Fitting a helical minibinder to the N-terminal domain of replication factor A protein 1

A surface that places arginines beside exposed hydrophobic side chains poses a chemical problem: a partner must cover the nonpolar groups without burying charge that it cannot compensate. Such a site, formed largely by β-strands, lay on the target here, a replication factor-A protein 1 N-terminal domain-containing protein from Euteleosteomorpha.

Target sequence: MTNMLTKGAIEALTKGSKDLQNPILQLVNIRKIDGGSGPARFRLMMSDGQHSMSSFMLSTQLNPMAEDNQLAPNCICQLKRNVTNVLKDGRLVVVILDMEVVKSADEVAGKIGEPTPYVEGQSKAPQSAPNPSVHPLQPQNGNYVPSEGIQTP

Starting 80-residue minibinder: QEEEEEEEEEEEEEDDKEFIKIIEKLAKQFFEKLLKLAKSKDLSKSELIEEFIAFYAFFGGFFSKKELKEFLKEFKEALQ

Predicted structure:
Amino acid sequence: MTNMLTKGAIEALTKGSKDLQNPILQLVNIRKIDGGSGPARFRLMMSDGQHSMSSFMLSTQLNPMAEDNQLAPNCICQLKRNVTNVLKDGRLVVVILDMEVVKSADEVAGKIGEPTPYVEGQSKAPQSAPNPSVHPLQPQNGNYVPSEGIQTP
Amino acid sequence: QEEEEEEEEEEEEEDDKEFIKIIEKLAKQFFEKLLKLAKSKDLSKSELIEEFIAFYAFFGGFFSKKELKEFLKEFKEALQ
Repeated sequence: MTNMLTKGAIEALTKGSKDLQNPILQLVNIRKIDGGSGPARFRLMMSDGQHSMSSFMLSTQLNPMAEDNQLAPNCICQLKRNVTNVLKDGRLVVVILDMEVVKSADEVAGKIGEPTPYVEGQSKAPQSAPNPSVHPLQPQNGNYVPSEGIQTP
Repeated sequence: QEEEEEEEEEEEEEDDKEFIKIIEKLAKQFFEKLLKLAKSKDLSKSELIEEFIAFYAFFGGFFSKKELKEFLKEFKEALQ
């Protein structure tokens, strides 16, 4: 159905799947939120073609991408690095630390698929920690870059 | 239609405030665990620096410059 997008990426992010690497997602919406006197923050709604979520926040080091209009709705992005956590009430928090636009909005005909908002906290029985192997730096189940020898930067 | 747009903006502002509050709580939890890992020396300096960069990038907009300097100072001390 959606040839470029990583199918199931939204659900995998909420479940903290370790198999999810560099998912390709479509930008549905981006908006600037005003956090007071601090730097601008951009909140993104992204889609895997089946589901969408608005719980993405762009790291401030990536703000130039948004300010230079590289992040227009419908563009297709690949996440290179992110920090993810799922709270007790099921809400997902994802901060995008590194991302690449793989197709600009001009190169995409429109919204891929008919994604529906993913609702984890309302549709699920009490979520236990998925595994006792939760990474020490993650408060609960989250998508985190493994620290054990993926590379020696 | 204008009324619907105004309602959506108000709901988004309240959700954004809750979203930011949750992020601040996570930031403090993240940093406390990072300091423990640095003191335990379970991770290499390179790995710890990557974690601090993630912390700073993820949470830097939610703290004053003074608070960010304190986080950096504490991290540098723990890294030694």

All structures and effects on binding were computed, and none was measured. Each round altered the parent, meaning the best design so far. The starting design could not be placed reliably on the target.

In round 1, Glu18→Pro, Ile20→Asn and Phe62→Met in the binder were expected to lower affinity. Neither design had a dependable bound model, so contacts offered no explanation, although proline may have disturbed the first helix.

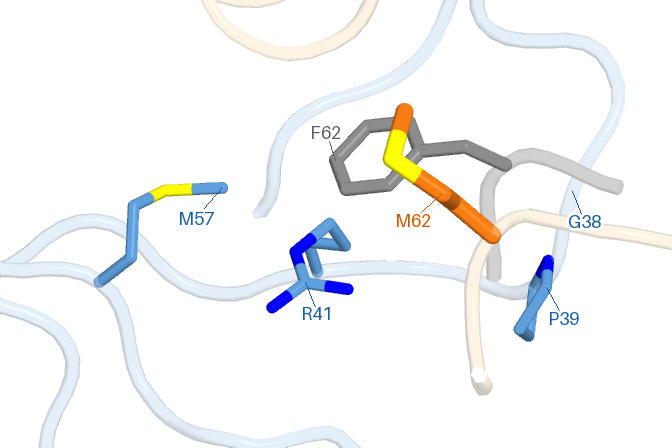
Phe62→Met near target Pro39, Arg41 and Met57, with the old side chain gray, the new one orange and target residues blue. Only one of the repeated predictions is pictured each time, with dashes for its possible hydrogen bonds; only those that persist from model to model count as bonds in the text.

Round 2's first-helix substitutions, Asp16→Glu, Phe19→Arg and Leu37→Met, weakened predicted binding. The placement stayed uncertain, but an added arginine might have been unwelcome at an already basic site.

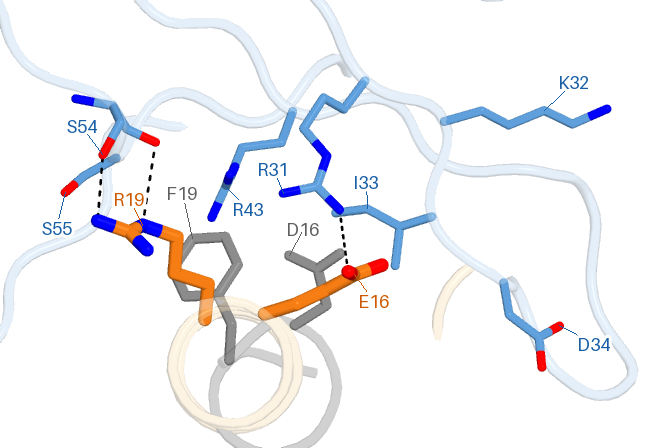
Phe19→Arg and Asp16→Glu with target Arg31, Ile33, Arg43 and Ser55.

The computed verdict on Asp16→Ile in round 3 was that binding worsened. This removed a carboxylate from the first helix, though no reliable contacts showed what had been lost.

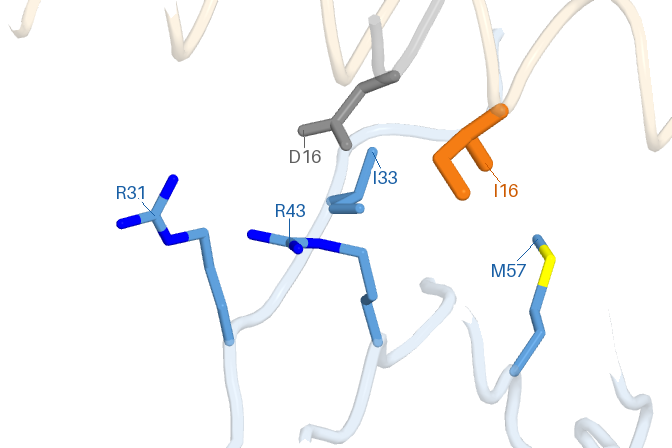
Asp16→Ile with target Arg31, Ile33, Arg43 and Met57.

Introduced in round 4, Phe19→Tyr, Ile22→Arg and Gln29→Glu were a predicted setback. Two hydrophobic positions on the first helix became more polar, and the binding mode remained unresolved.

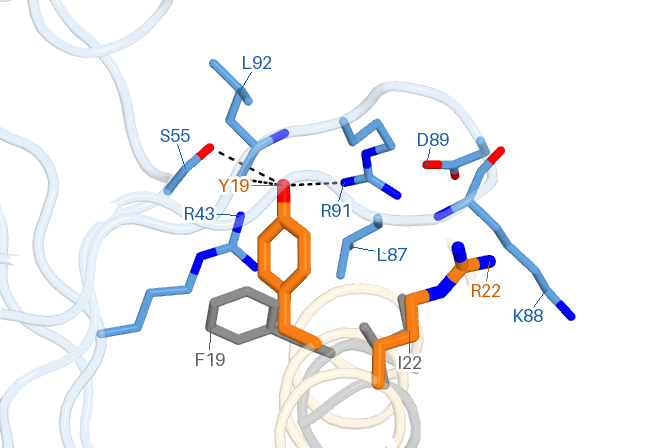
Phe19→Tyr and Ile22→Arg with target Arg43, Ser55, Leu87 and Arg91.

In round 5, the modelled effect of Asp16→Tyr was detrimental. Like the branched aliphatic group before it, an aromatic ring failed to replace the acid or settle the complex.

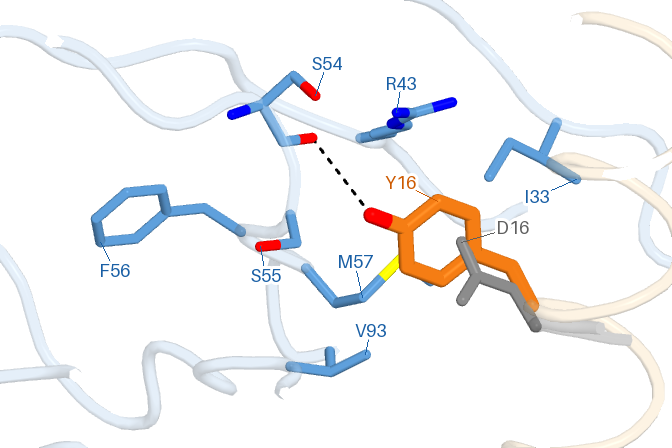
Asp16→Tyr near target Ile33, Arg43 and Met57, with the old binder superimposed on the new pose.

In round 6, Asp16→Gln was expected to reduce affinity. Glutamine retained polarity without charge, suggesting that polarity alone was insufficient, though no trustworthy structure supported this.

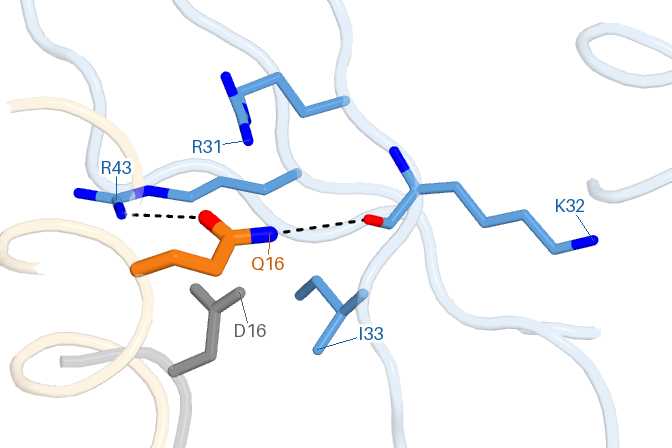
Asp16→Gln with target Arg31, Lys32, Ile33 and Arg43.

Spanning both helices, Phe19→Ile, Glu50→Lys and Ala57→Arg in round 7 weakened computed binding. The added positive charge may have opposed the target's arginines, but the geometry was uncertain and the substitutions could not be judged separately.

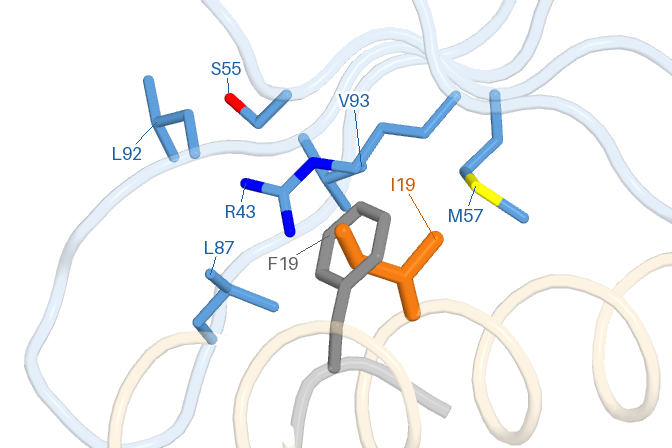
Phe19→Ile with target Arg43, Met57, Leu87 and Val93.

For Asp16→Thr in round 8, the verdict was poorer predicted binding, again without a settled complex. Every neutral replacement tried had lost to aspartate, which pointed to a role for its charge.

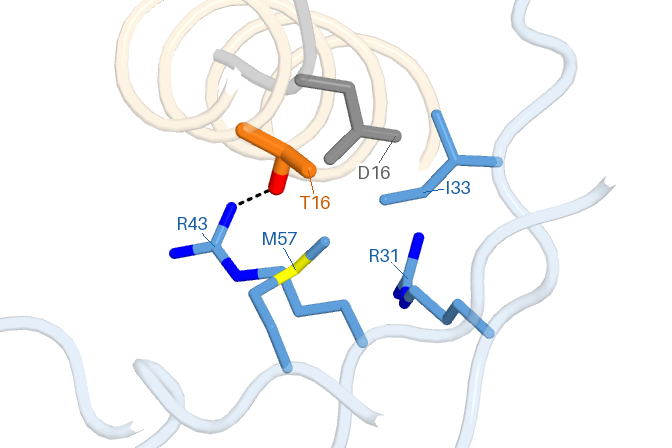
Asp16→Thr with target Arg31, Ile33, Arg43 and Met57.

Introduced in round 9, Phe19→Pro set predicted binding back. No firm contacts were available, but proline removed both an aromatic ring and a backbone NH used in helical hydrogen bonding. The starting design remained the parent.

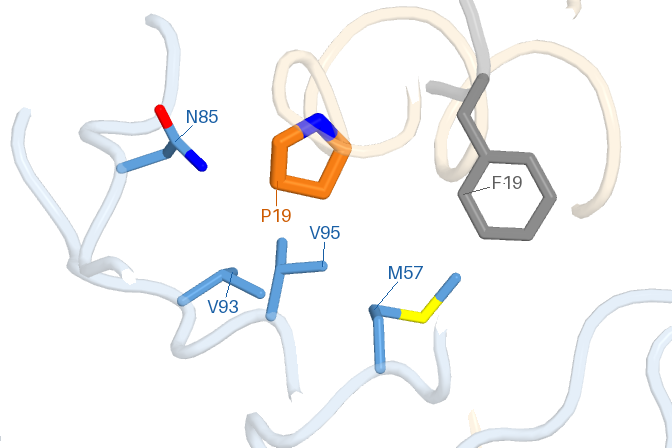
Phe19→Pro near target Met57, Asn85, Val93 and Val95, with the old binder superimposed on the new pose.

In round 10, the computed effect of Phe58→Ala was favorable, and the variant became the parent. The binder now took a well-defined position, with Ala58 of its second helix against target Leu97. The bulky phenyl ring had probably kept this helix from approaching the target closely.

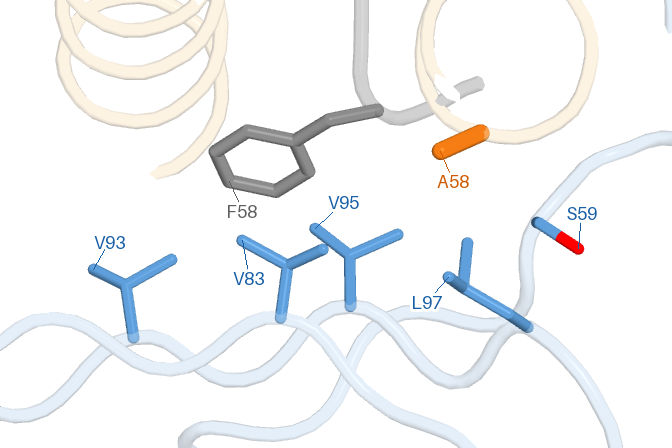
Phe58→Ala with target Ser59, Val83, Val95 and Leu97.

In round 11, Phe19→Leu, Ile22→Gln and Phe62→Leu were expected to lower affinity. In the parent, binder Phe19 lay against target Arg43, Ser55, Phe56, Met57 and Val93; Ile22 met target Leu87, Arg91 and Val93; and Phe62 covered target Arg41 and Met57. The variant lost its defined placement. A polar amide facing leucine and valine was one plausible cause, and the removal of the rings another.

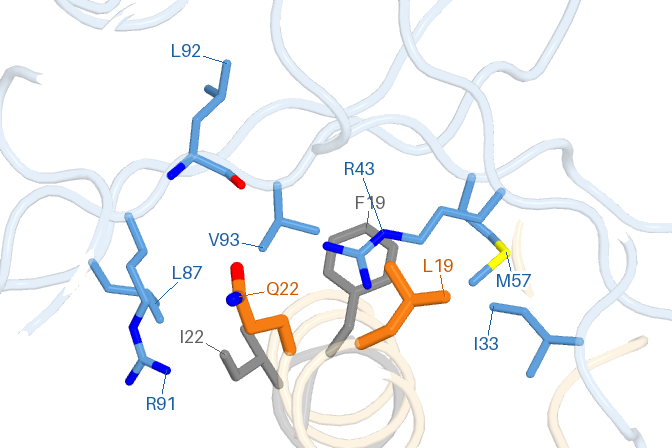
Phe19→Leu and Ile22→Gln near target Arg43, Met57, Leu87 and Val93, with the variant superimposed on the earlier pose.

Round 12's enlargement of two side chains and removal of another, Phe19→Tyr, Ala58→Met and Ala57→Gly, weakened modelled binding. Binder Ala57 had only grazed target Ser59, Thr60 and Gln61, whereas Phe19 and Ala58 had rested on the strands. No reliable complex remained. Renewed crowding at position 58 would agree with round 10, although the tyrosine hydroxyl or a helix-loosening glycine could also have contributed.

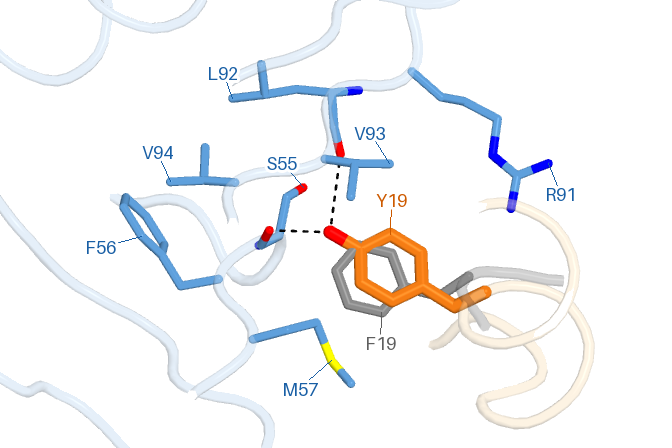
Phe19→Tyr with target Ser55, Phe56, Met57 and Val93.

The computed verdict on Phe19→Ile, Ile23→Val and Phe30→Leu in round 13 was greatly improved binding, and all three were carried forward. The binder shifted on the target. Its Ile19 kept the contacts with target Arg43, Ser55, Met57 and Val93, exchanging Phe56 for Leu87. Val23 retained target Met57 and Val95 but left Val93, and Leu30 reached target Val83, whereas Phe30 had lacked a consistent partner.

Elsewhere, binder Leu26 gained contact with target Thr84, binder Gln29 hydrogen-bonded to target Asn85, and the salt bridge to target Arg91 passed from binder Glu18 to Asp15. Smaller aliphatic side chains apparently seated the helix better along the strands. Phe19→Ile had also been in the losing set of round 7, a reminder that a group's result need not describe each member.

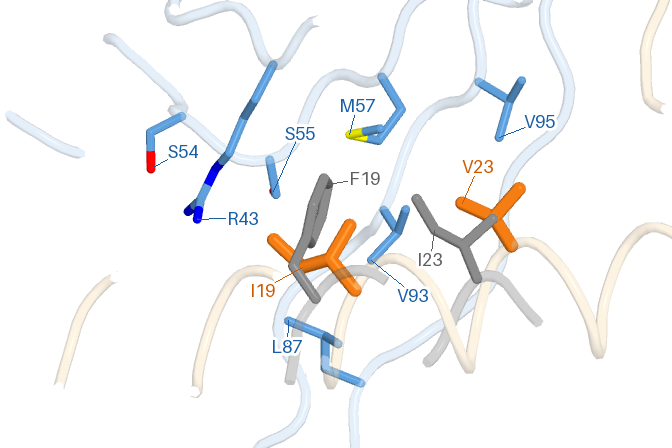
Phe19→Ile and Ile23→Val with target Arg43, Met57, Leu87, Val93 and Val95.

Introduced in round 14, Glu18→Asp, Val23→Ala and Phe62→Tyr were a large predicted setback. Binder residue 18 traded contact with target Leu87 for a salt bridge to Arg91, but Ala23 lost target Met57 and scarcely reached Val95. Tyr62 kept target Arg41 and Met57 while losing Thr60. As the binder moved, its Glu12 lost a salt bridge to target Arg31, its Ala58 a backbone hydrogen bond to target Ser59, and its Phe59 contact with target Val83. Alanine may have been too small for the hydrophobic patch, and the new ion pair evidently did not offset the losses.

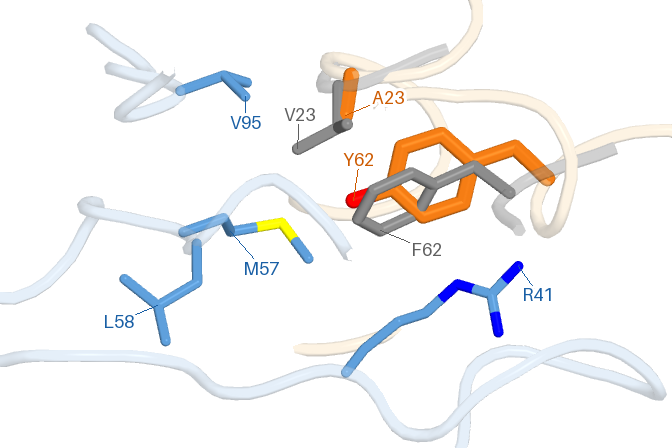
Phe62→Tyr and Val23→Ala near target Arg41, Met57 and Val95, with the old binder superimposed on the new pose.

In round 15, the predicted effect of Gly60→Asp was favorable, giving a new parent. Binder Gly60 had made no lasting contact, and Asp60 only brushed target Thr60. Nearby, however, binder Ala57 settled against target Gln61 with a hydrogen bond between their backbones, and binder Ala58 formed a similar bond with target Thr60, replacing its bond to Ser59. Binder Phe59 lost contact with target Val83 and Leu97. The benefit probably arose more from this main-chain pairing than from direct contact by the carboxylate.

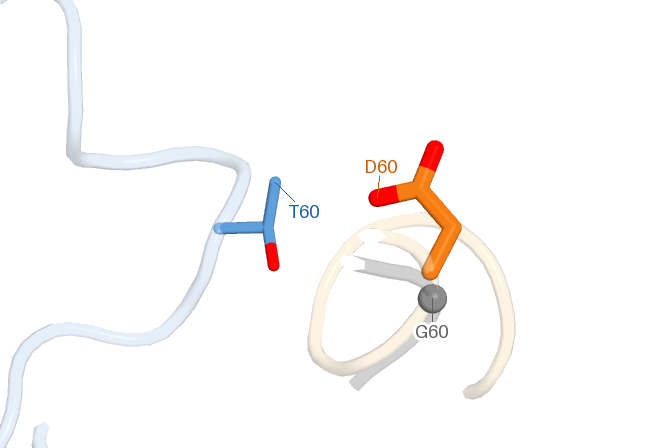
Gly60→Asp near target Thr60, with the old binder superimposed on the new pose.

In round 16, Glu12→Met, Asp15→Leu and Ala57→Arg were expected to raise affinity, and all were retained. Binder Met12 lay against target Arg31, which Glu12 had hardly reached in this parent, and binder Glu9 gained a salt bridge to the same arginine. Leu15 gave up the aspartate's salt bridges with target Arg43 and Arg91 and rested on Arg43 instead. Binder Arg57 preserved the backbone hydrogen bond and packing with target Gln61. Arginine offers a hydrocarbon stem as well as a charged tip, so nonpolar neighbors may have suited the target's arginines while other acids met their charge.

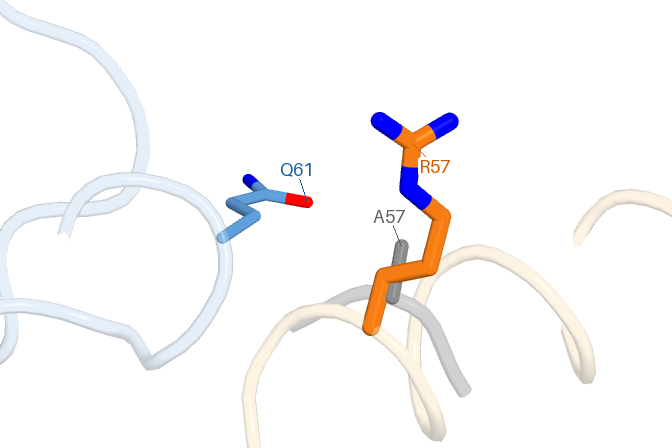
Ala57→Arg with target Gln61.

Round 17's exchanges between aliphatic and aromatic side chains, Met12→Phe, Leu15→Tyr and Phe59→Met, sharply weakened predicted binding. The parent's residues had contacted target Arg31, Arg43 and Val95, respectively, while the variant had no dependable placement. Rigid rings may have fitted the arginines poorly, or methionine may have been an inadequate cover for the valine.

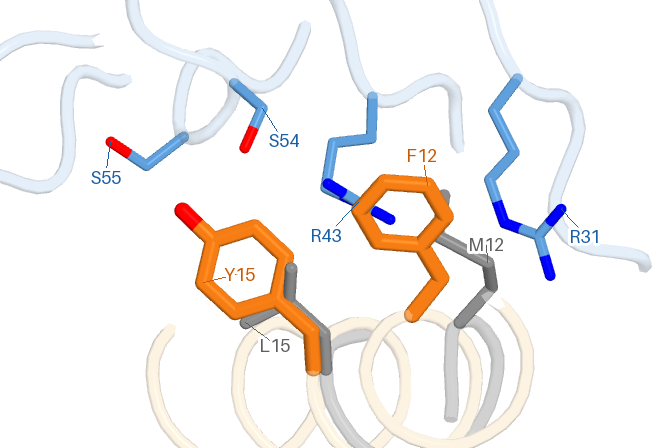
Leu15→Tyr and Met12→Phe near target Arg31, Arg43, Ser54 and Ser55, with the variant superimposed on the earlier pose.

For Glu9→Ala, Ile19→Val and Leu30→Ala in round 18, the computed verdict was much worse binding. In the parent, Glu9 paired with target Arg31, Ile19 met target Arg43, Ser55, Met57 and Val93, and Leu30 now touched target Ile150. Shortening all three left no well-defined complex, presumably through loss of charge pairing, hydrophobic contact or both.

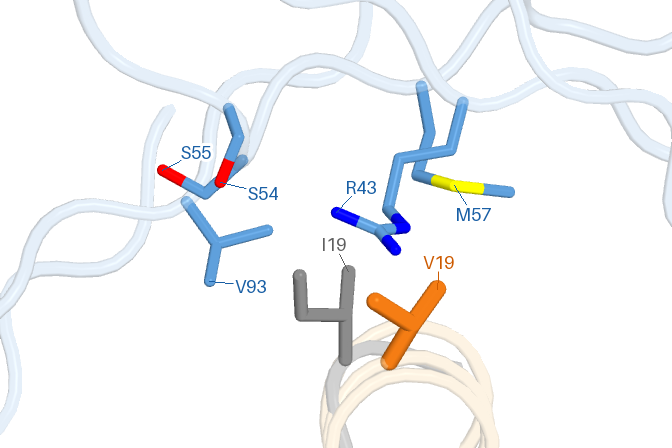
Ile19→Val near target Arg43, Ser55, Met57 and Val93, with the variant superimposed on the earlier pose.

The best design was therefore that of round 16, predicted to bind far better than the start and modelled with confidence. It carried Glu12→Met, Asp15→Leu, Phe19→Ile, Ile23→Val, Phe30→Leu, Ala57→Arg, Phe58→Ala and Gly60→Asp.

Final sequence: QEEEEEEEEEEMEELDKEIIKIVEKLAKQLFEKLLKLAKSKDLSKSELIEEFIAFYRAFDGFFSKKELKEFLKEFKEALQ

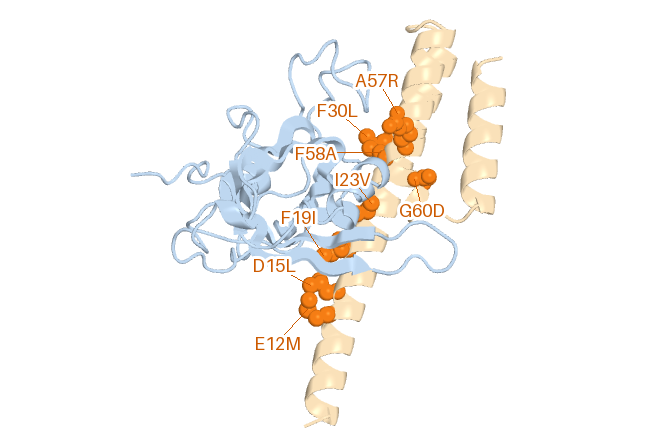
The whole final complex, with the target pale blue, the binder pale orange and side chains that differ from the start as orange spheres.

Overall, the predictions favored a first helix with medium-sized aliphatic residues at positions 19, 22, 23 and 26, covering target Met57, Val83, Leu87, Val93 and Val95, with Ile20 on target Ile33 and Leu30 on target Ile150. They favored a mixture around the arginines: binder Glu9 paired with target Arg31, Asp16 with Arg31 and Arg43, and Glu18 with Arg91, while flexible nonpolar residues at 12 and 15 lay against Arg31 and Arg43. On the second helix, they favored a small residue at 58, aspartate at 60, backbone hydrogen bonds to target Thr60 and Gln61, and phenylalanines at 59 and 62 against target Val95, Arg41 and Met57.

The predictions argued most directly against neutralizing binder Asp16, or placing proline at 19 or phenylalanine at 58. Less certainly, because the substitutions came in groups, they disfavored polar residues at 19 and 22, aromatic rings at 12 and 15, and further trimming of Ile19, Val23 or Leu30.